# Reading an Antibody Interface on a Stress-Response A/B Barrel Domain

## The chemical problem at this site

The target is a stress-response A/B barrel domain-containing protein from Bacillota, and the binder is an antibody Fv with a heavy and a light chain. The site mixes several kinds of surface. Acidic residues (E39, D66, E68, E81) sit near a basic one, R34. Small alanines (A69, A75, A77, A78) leave little relief on the helices, with V72 among them. Q36 and Q37 lead into the loop I38, E39 and G40, while H42 and M65 lie on neighboring strands. A binder has to answer charge with charge, cover shallow greasy patches, and avoid stranding polar groups.

The structures below, and every rise, fall or neutral result, are computed estimates, not measurements.

Binder residues carry the prefix H: or L: for their chain; residues without a prefix belong to the target. Numbering runs sequentially along each chain. The parent sequence is the best design so far, and each mutant is compared with it.

Target sequence: MKHLIIVKFKENVWARESEASREMLADIREIFDRTQQIEGVHTVNIYENVTPRPNRHDLMIEMEMDPEALPVYDASAAHQEWKAKYGDAIQSKTIFDYE

Starting binder sequence: VH: QVQLVQSGAEVKKPGSSVKVSCKASGGTLKEYTISWVRQAPGQGLEWMGWILLGYGGTNYAQKFQGRVIITADESSNTAYMELNSLKSEDTAVYYCAKFARVKNEYSGRSSLVGLGIWGQGTMVTVSS VL: DIVLTQTPLSLPVSLGDQASISCRSSQSYVDSAGNIEVHWYLQKPGQSPKLLIYKVSNRLSGVPDRFSGSGSGTDFTLKISRVEAEDLGVYFCSQRDKKFRRTFGAGTKLELK

## H:F99L

With H:F99L introduced, the predicted affinity of the binder for the target rises. The mutation sits in CDR-H3, where the phenylalanine rests against E39. Leucine keeps that contact, and L:S32 now also packs against D66. A plausible reading is that a compact aliphatic side chain covers the carbon part of E39 well enough without an aromatic ring. H:L99 enters the parent sequence.

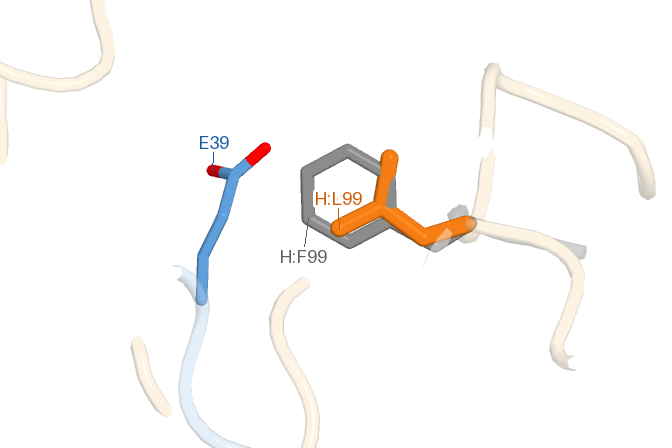
Close-up of H:F99L, with the old side chain in gray, the new one in orange and the target's E39 in blue. The close-ups each come from a single predicted structure, whose polar contacts are dashed; some don't hold up in repeat predictions, and the text doesn't count them.

## L:R96S

Curator note: with L:R96S in place, the binder plausibly binds the target far worse, by prediction. In the parent sequence this CDR-L3 arginine packs against E39 and forms salt bridges with both E39 and D66. The mutant's modelled pose is too uncertain for new contacts to be read. The likely cost is still easy to name: serine is short and neutral, so it cannot pair with two acids. The parent sequence keeps its arginine.

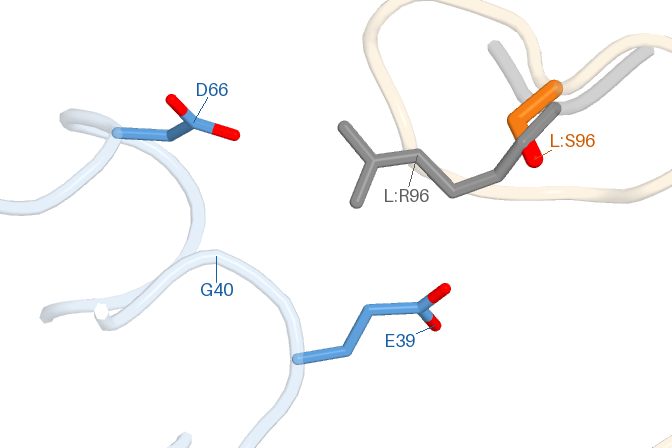
Close-up of L:R96S laid onto the earlier design's pose, with the target's E39, G40 and D66.

## L:N35V/L:F100Y

Looking at L:N35V/L:F100Y, the predicted binding verdict is strongly unfavorable. L:N35, in CDR-L1, makes only slight contact with H42. L:F100, in CDR-L3, does much more, covering E39, G40, E68 and A69. Again the model gives no dependable pose, so the mutant's contacts cannot explain the fall. Valine removes a polar group and tyrosine adds one, but the paired test cannot say which matters. Neither mutation is carried forward.

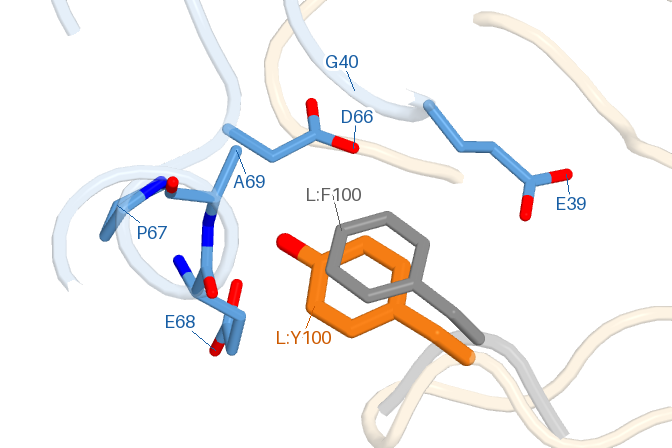
Close-up of L:F100Y laid onto the earlier design's pose, with the target's E39, G40, D66, P67, E68 and A69.

## H:Y55G/H:G57P

H:Y55G/H:G57P: a much better binder, according to the prediction. Both mutations lie in CDR-H2. H:Y55 spreads over A75, S76, A77 and Q80, whereas H:G55 only grazes A75. H:P57 takes up packing on V72 and A75, where H:G57 had no steady contact.

The gain comes despite losses. H:E31 gives up its packing on A78 and its hydrogen bond to that residue's backbone, and it now lies near the like-charged E81. H:R109 loses a salt bridge with E64. Perhaps a small residue at 55 and a compact, nonpolar one at 57 suit the shallow alanine surface, though the pair leaves their shares unresolved. Both join the parent sequence.

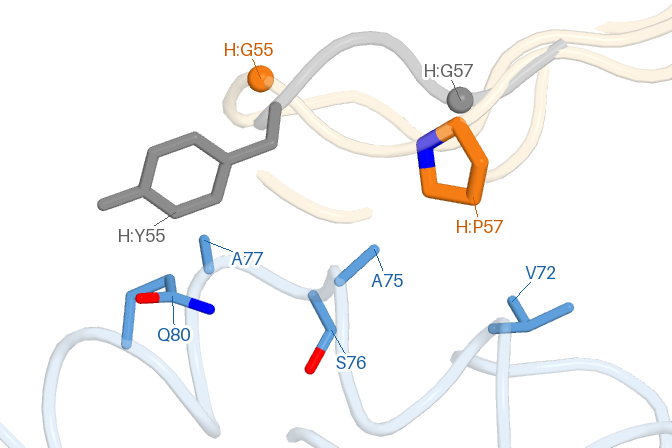
Close-up of H:Y55G and H:G57P, with the target's V72, A75, S76, A77 and Q80.

## H:T33E

With H:T33E introduced, the predicted affinity falls sharply. H:T33 is a CDR-H1 residue that just reaches Q37. The mutant has no reliable modelled pose, so its new contacts stay unknown. One inference is that a longer, charged side chain is poorly accommodated where a small, neutral one sat. The parent sequence stays as it is.

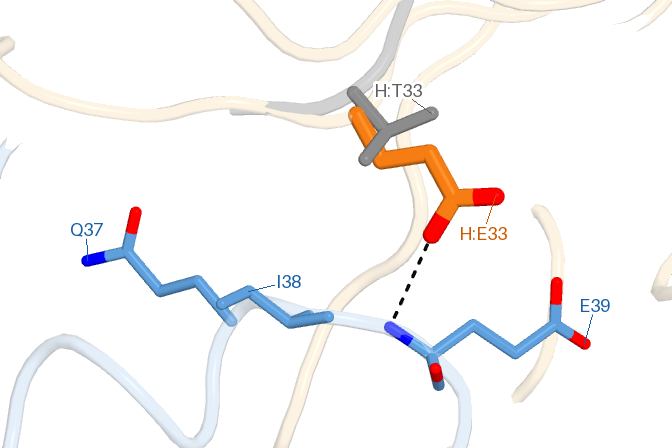
Close-up of H:T33E, with the target's Q37, I38 and E39.

## H:Y32H/H:L99K

Curator note: with H:Y32H/H:L99K in place, the binder plausibly binds the target far worse, as modelled. On paper the contacts look attractive. H:H32 still packs on Q37 and adds a hydrogen bond to it, while H:K99 forms a salt bridge with E39.

Elsewhere, H:L52 loses S76, H:P57 loses A75, and L:S32 loses its packing on D66. The new polar contacts may not repay the lost nonpolar cover, but the two mutations are not separated. The lesson is that a visible salt bridge does not guarantee a gain. The parent sequence retains H:Y32 and H:L99.

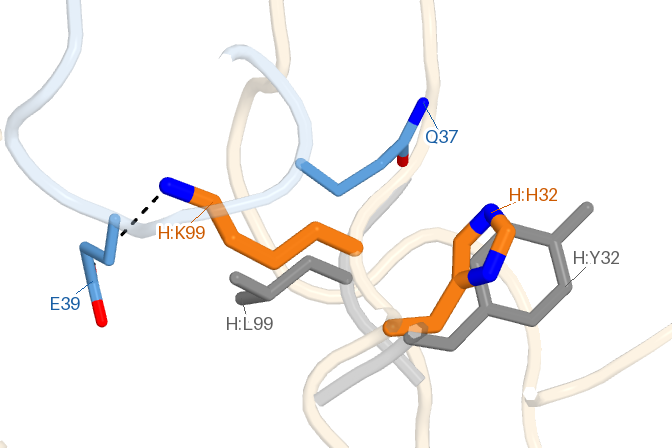
Close-up of H:Y32H and H:L99K, with the target's Q37 and E39.

## H:E31D/H:L53V

Looking at H:E31D/H:L53V, the predicted binding verdict is favorable. H:E31, in CDR-H1, packs on R34 and A77, forms a salt bridge with R34, and sits close to the like-charged E81. H:D31 keeps the packing and the salt bridge with R34 but drops the contacts with A77 and E81. In CDR-H2, position 53 has no steady target contact before or after.

The shorter acid may keep the useful attraction while easing the repulsion, although H:L53V could contribute indirectly. H:P57 loses its contact with V72. Both mutations are carried forward.

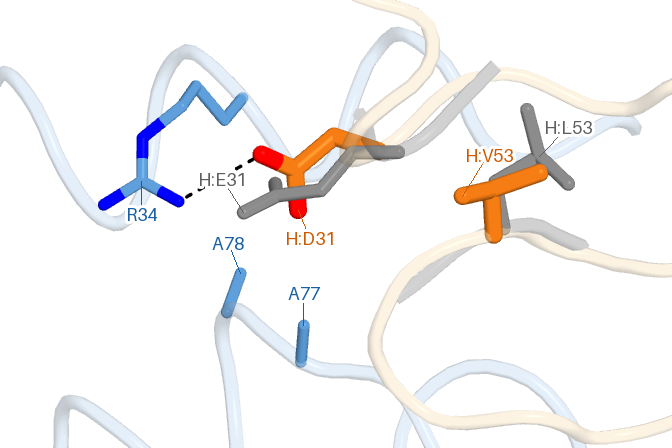
Close-up of H:E31D and H:L53V, with the target's R34, A77 and A78.

## H:E105P/H:S110K

H:E105P/H:S110K: no real change in binding, by prediction. Both positions are in CDR-H3, and neither has a steady target contact in the parent sequence or the mutant. The model does shift H:R101, which trades a hydrogen bond to the backbone of Q36 for a salt bridge with D33. That these positions lie off the interface is a reasonable explanation for the neutral result. The parent sequence is unchanged.

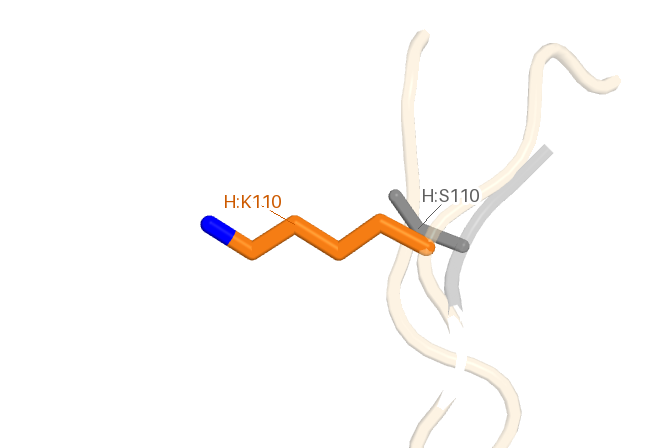
Close-up of H:S110K, with no target residue close enough to be drawn.

## H:L112W

With H:L112W introduced, the predicted affinity falls. This CDR-H3 leucine packs on Q37 and E39. Tryptophan keeps Q37 but exchanges E39 for Q36, and L:K98 no longer packs on E68. New polar contacts appear in CDR-H1, including a salt bridge between H:K30 and E81, yet they do not rescue the mutant. The broad indole is probably too large for the place leucine fills. H:L112 remains in the parent sequence.

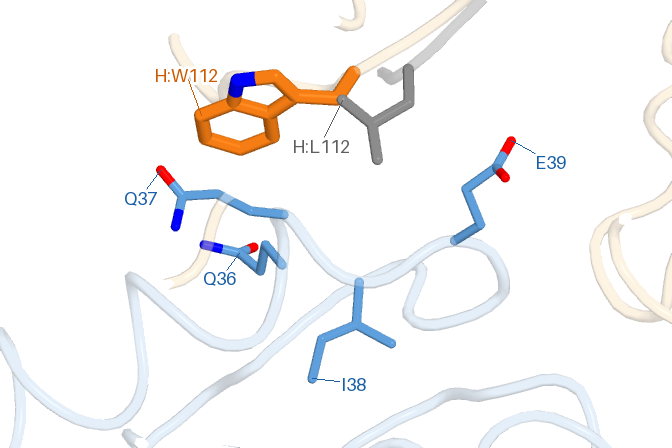
Close-up of H:L112W, with the target's Q36, Q37, I38 and E39.

## H:L29S/L:E37Q

Curator note: with H:L29S/L:E37Q in place, the binder plausibly binds the target about the same, as computed. H:L29 is in CDR-H1 and L:E37 in CDR-L1, and neither position makes steady target contact with either residue. Around them, H:K30 gains packing on A77 and a salt bridge with E81, while H:Y32 loses Q37 and H:R101 loses its hydrogen bond to the backbone of Q36. These gains and losses may roughly cancel. The mutations are not adopted.

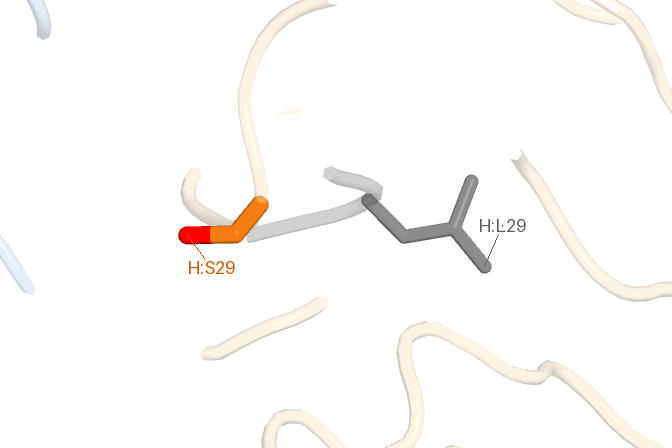
Close-up of H:L29S, with no target residue close enough to be drawn.

## H:D31T/H:G54I

Looking at H:D31T/H:G54I, the predicted binding verdict is strongly unfavorable. H:T31 still packs on R34 and also reaches Q37, but the salt bridge with R34 is gone. In CDR-H2, H:I54 only skims A77, much as H:G54 does. Losing the negative charge opposite R34 is the clearest chemical cost, though the isoleucine's share is untested. The parent sequence keeps both original residues.

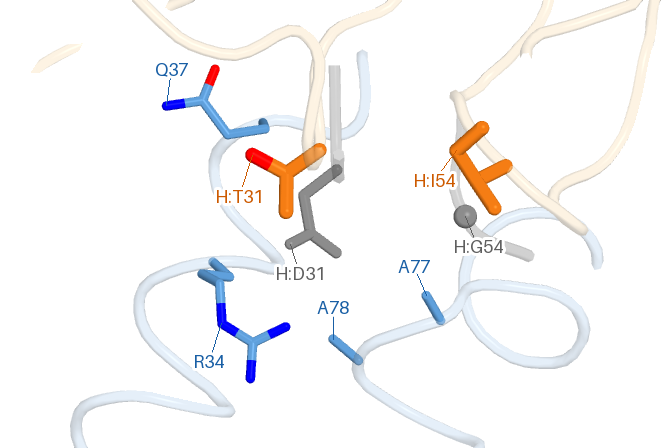
Close-up of H:D31T and H:G54I, with the target's R34, Q37, A77 and A78.

## H:L52F/H:G54T

H:L52F/H:G54T: a worse binder, in the model's estimate. Locally, both CDR-H2 mutations add contact. H:F52 keeps I38 and S76 and reaches V72, and H:T54 packs on S76 and A77.

The cost appears next door, where H:D31 loses both its packing on R34 and its salt bridge. Added bulk in CDR-H2 may come at the expense of that charge pair, so more local contact need not mean better binding. The parent sequence stands.

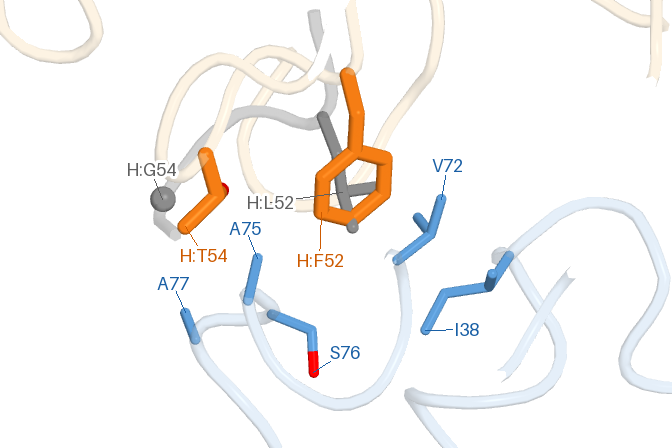
Close-up of H:L52F and H:G54T, with the target's I38, V72, A75, S76 and A77.

## H:L112I/L:S32R

With H:L112I/L:S32R introduced, the predicted affinity holds about steady. H:I112 packs on Q37 and E39 just as leucine does. In CDR-L1, L:S32 hydrogen-bonds to H42 and D66 through its side chain and to D66 through its backbone. L:R32 keeps the backbone bond, packs on D66 and P67, and forms a salt bridge with E99.

The new charge pair may offset the lost side-chain hydrogen bonds. The parent sequence is retained.

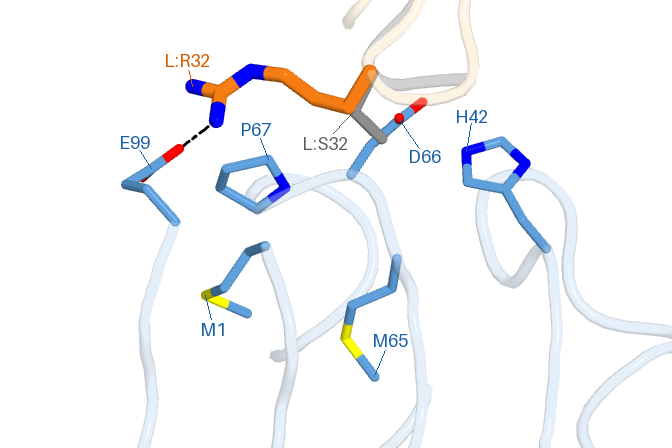
Close-up of L:S32R, with the target's M1, H42, M65, D66, P67 and E99.

## H:G55Y/L:F100L

Curator note: with H:G55Y/L:F100L in place, the binder plausibly binds the target worse, by prediction. H:Y55 regains packing on A77 and Q80. L:L100 touches only E68, where L:F100 covers E39, G40, E68 and A69. Leucine lacks the breadth of the aromatic ring, which may explain part of the fall, but the tyrosine at H:55 could also contribute. Neither mutation enters the parent sequence.

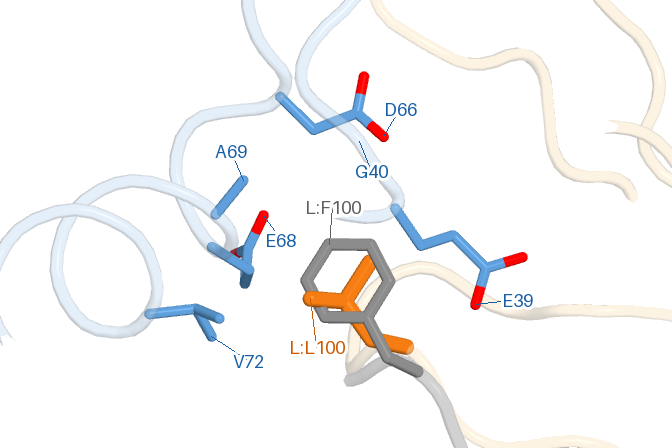
Close-up of L:F100L, with the target's E39, G40, D66, E68, A69 and V72.

## H:G55T/L:F100Y

Looking at H:G55T/L:F100Y, the predicted binding verdict is strongly unfavorable. The contacts suggest the opposite. H:T55 packs on S76, A77 and Q80 and hydrogen-bonds to the backbone of A75 and A77. L:Y100 preserves all the packing of L:F100 and adds hydrogen bonds to D66 and to the backbone of A69.

The one listed loss is the hydrogen bond from L:S32 to H42, which seems too small to account for so large a fall. The contacts do not explain this result. The parent sequence is kept.

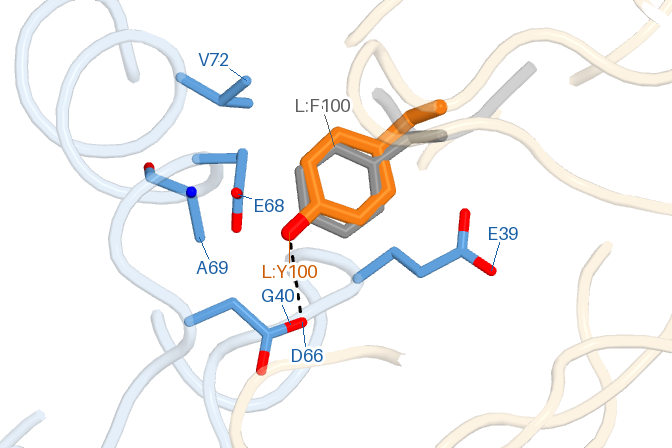
Close-up of L:F100Y, with the target's E39, G40, D66, E68, A69 and V72.

## H:L112M

H:L112M: no real change in binding, as predicted. Methionine packs on Q37 and E39, exactly as leucine does. H:S110 gains a backbone-to-backbone hydrogen bond with H42, and H:R101 loses its bond to the backbone of Q36. The two side chains are similar in size and both nonpolar, so a neutral result is unsurprising. Leucine stays in the parent sequence.

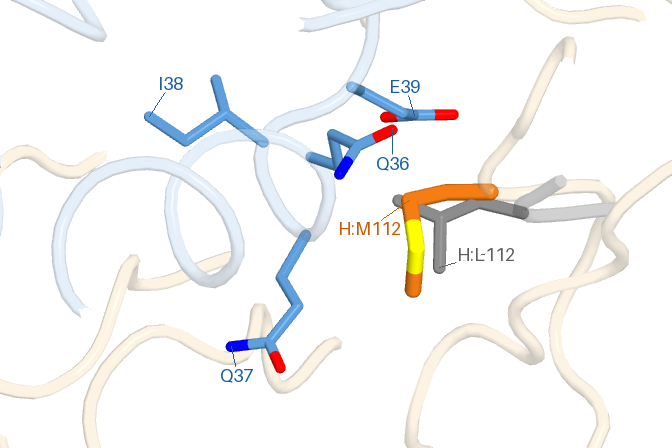
Close-up of H:L112M, with the target's Q36, Q37, I38 and E39.

## L:D31Y

With L:D31Y introduced, the predicted affinity falls sharply. L:D31, in CDR-L1, lies near D66, a like-charge pairing that looks like an obvious flaw. Tyrosine removes it but only brushes E68. Meanwhile L:S32 loses its hydrogen bond to H42 and its backbone bond to D66, and H:D31 loses its packing on R34. The bulky ring may disturb these neighbors, outweighing any relief from repulsion. L:D31 remains.

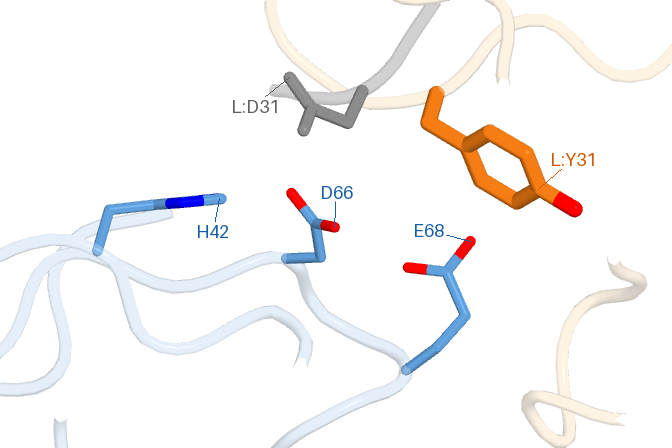
Close-up of L:D31Y, with the target's H42, D66 and E68.

## The resulting design

The overall best design carries H:E31D, H:L53V, H:Y55G, H:G57P and H:F99L. It is predicted to bind far better than the starting sequence, and its modelled interface is confident.

Final binder sequence: VH: QVQLVQSGAEVKKPGSSVKVSCKASGGTLKDYTISWVRQAPGQGLEWMGWILVGGGPTNYAQKFQGRVIITADESSNTAYMELNSLKSEDTAVYYCAKLARVKNEYSGRSSLVGLGIWGQGTMVTVSS VL: DIVLTQTPLSLPVSLGDQASISCRSSQSYVDSAGNIEVHWYLQKPGQSPKLLIYKVSNRLSGVPDRFSGSGSGTDFTLKISRVEAEDLGVYFCSQRDKKFRRTFGAGTKLELK

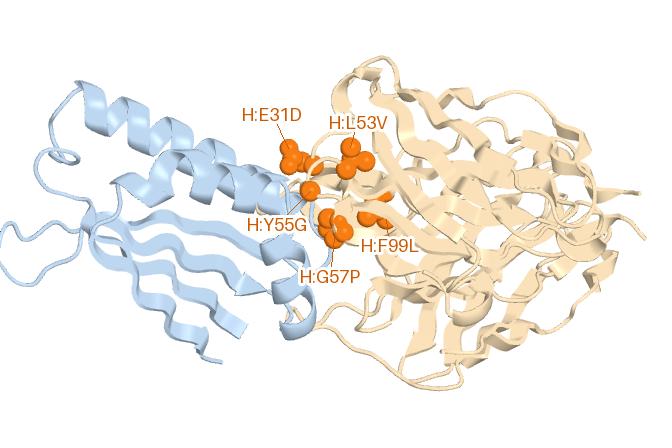
The whole final complex, with the target in pale blue, the binder in pale orange and the side chains that differ from the start shown as orange spheres.

## What this target wants from a binder

The predictions favor a light chain that meets the acidic patch with positive charge. L:R96 bridges E39 and D66, and replacing it alone with serine is costly. L:R102 also pairs with E39, but no mutation tests it. Beside them, L:F100 gives broad aromatic cover. Mutants with leucine or tyrosine there do worse, though always with a second mutation present, so keeping phenylalanine is prudent rather than proven.

On the heavy chain, position 31 calls for a negative charge facing R34. Aspartate is the favored choice, with some doubt because it arrived alongside H:L53V. H:99 suits leucine better than phenylalanine, and the mutant with lysine there fares badly, though H:Y32H accompanies it. H:112 accepts leucine or methionine, and probably isoleucine, but not tryptophan.

Near the alanine surface, the predictions favor glycine at H:55 together with proline at H:57. Larger residues returned to H:55 appear only in poorer mutants, each confounded by a change at L:100.

Avoid glutamate at H:33 and tyrosine at L:31, both tested alone. Above all, do not judge a mutation by its new contacts only: at this site, added packing, hydrogen bonds and even a salt bridge can accompany a predicted loss.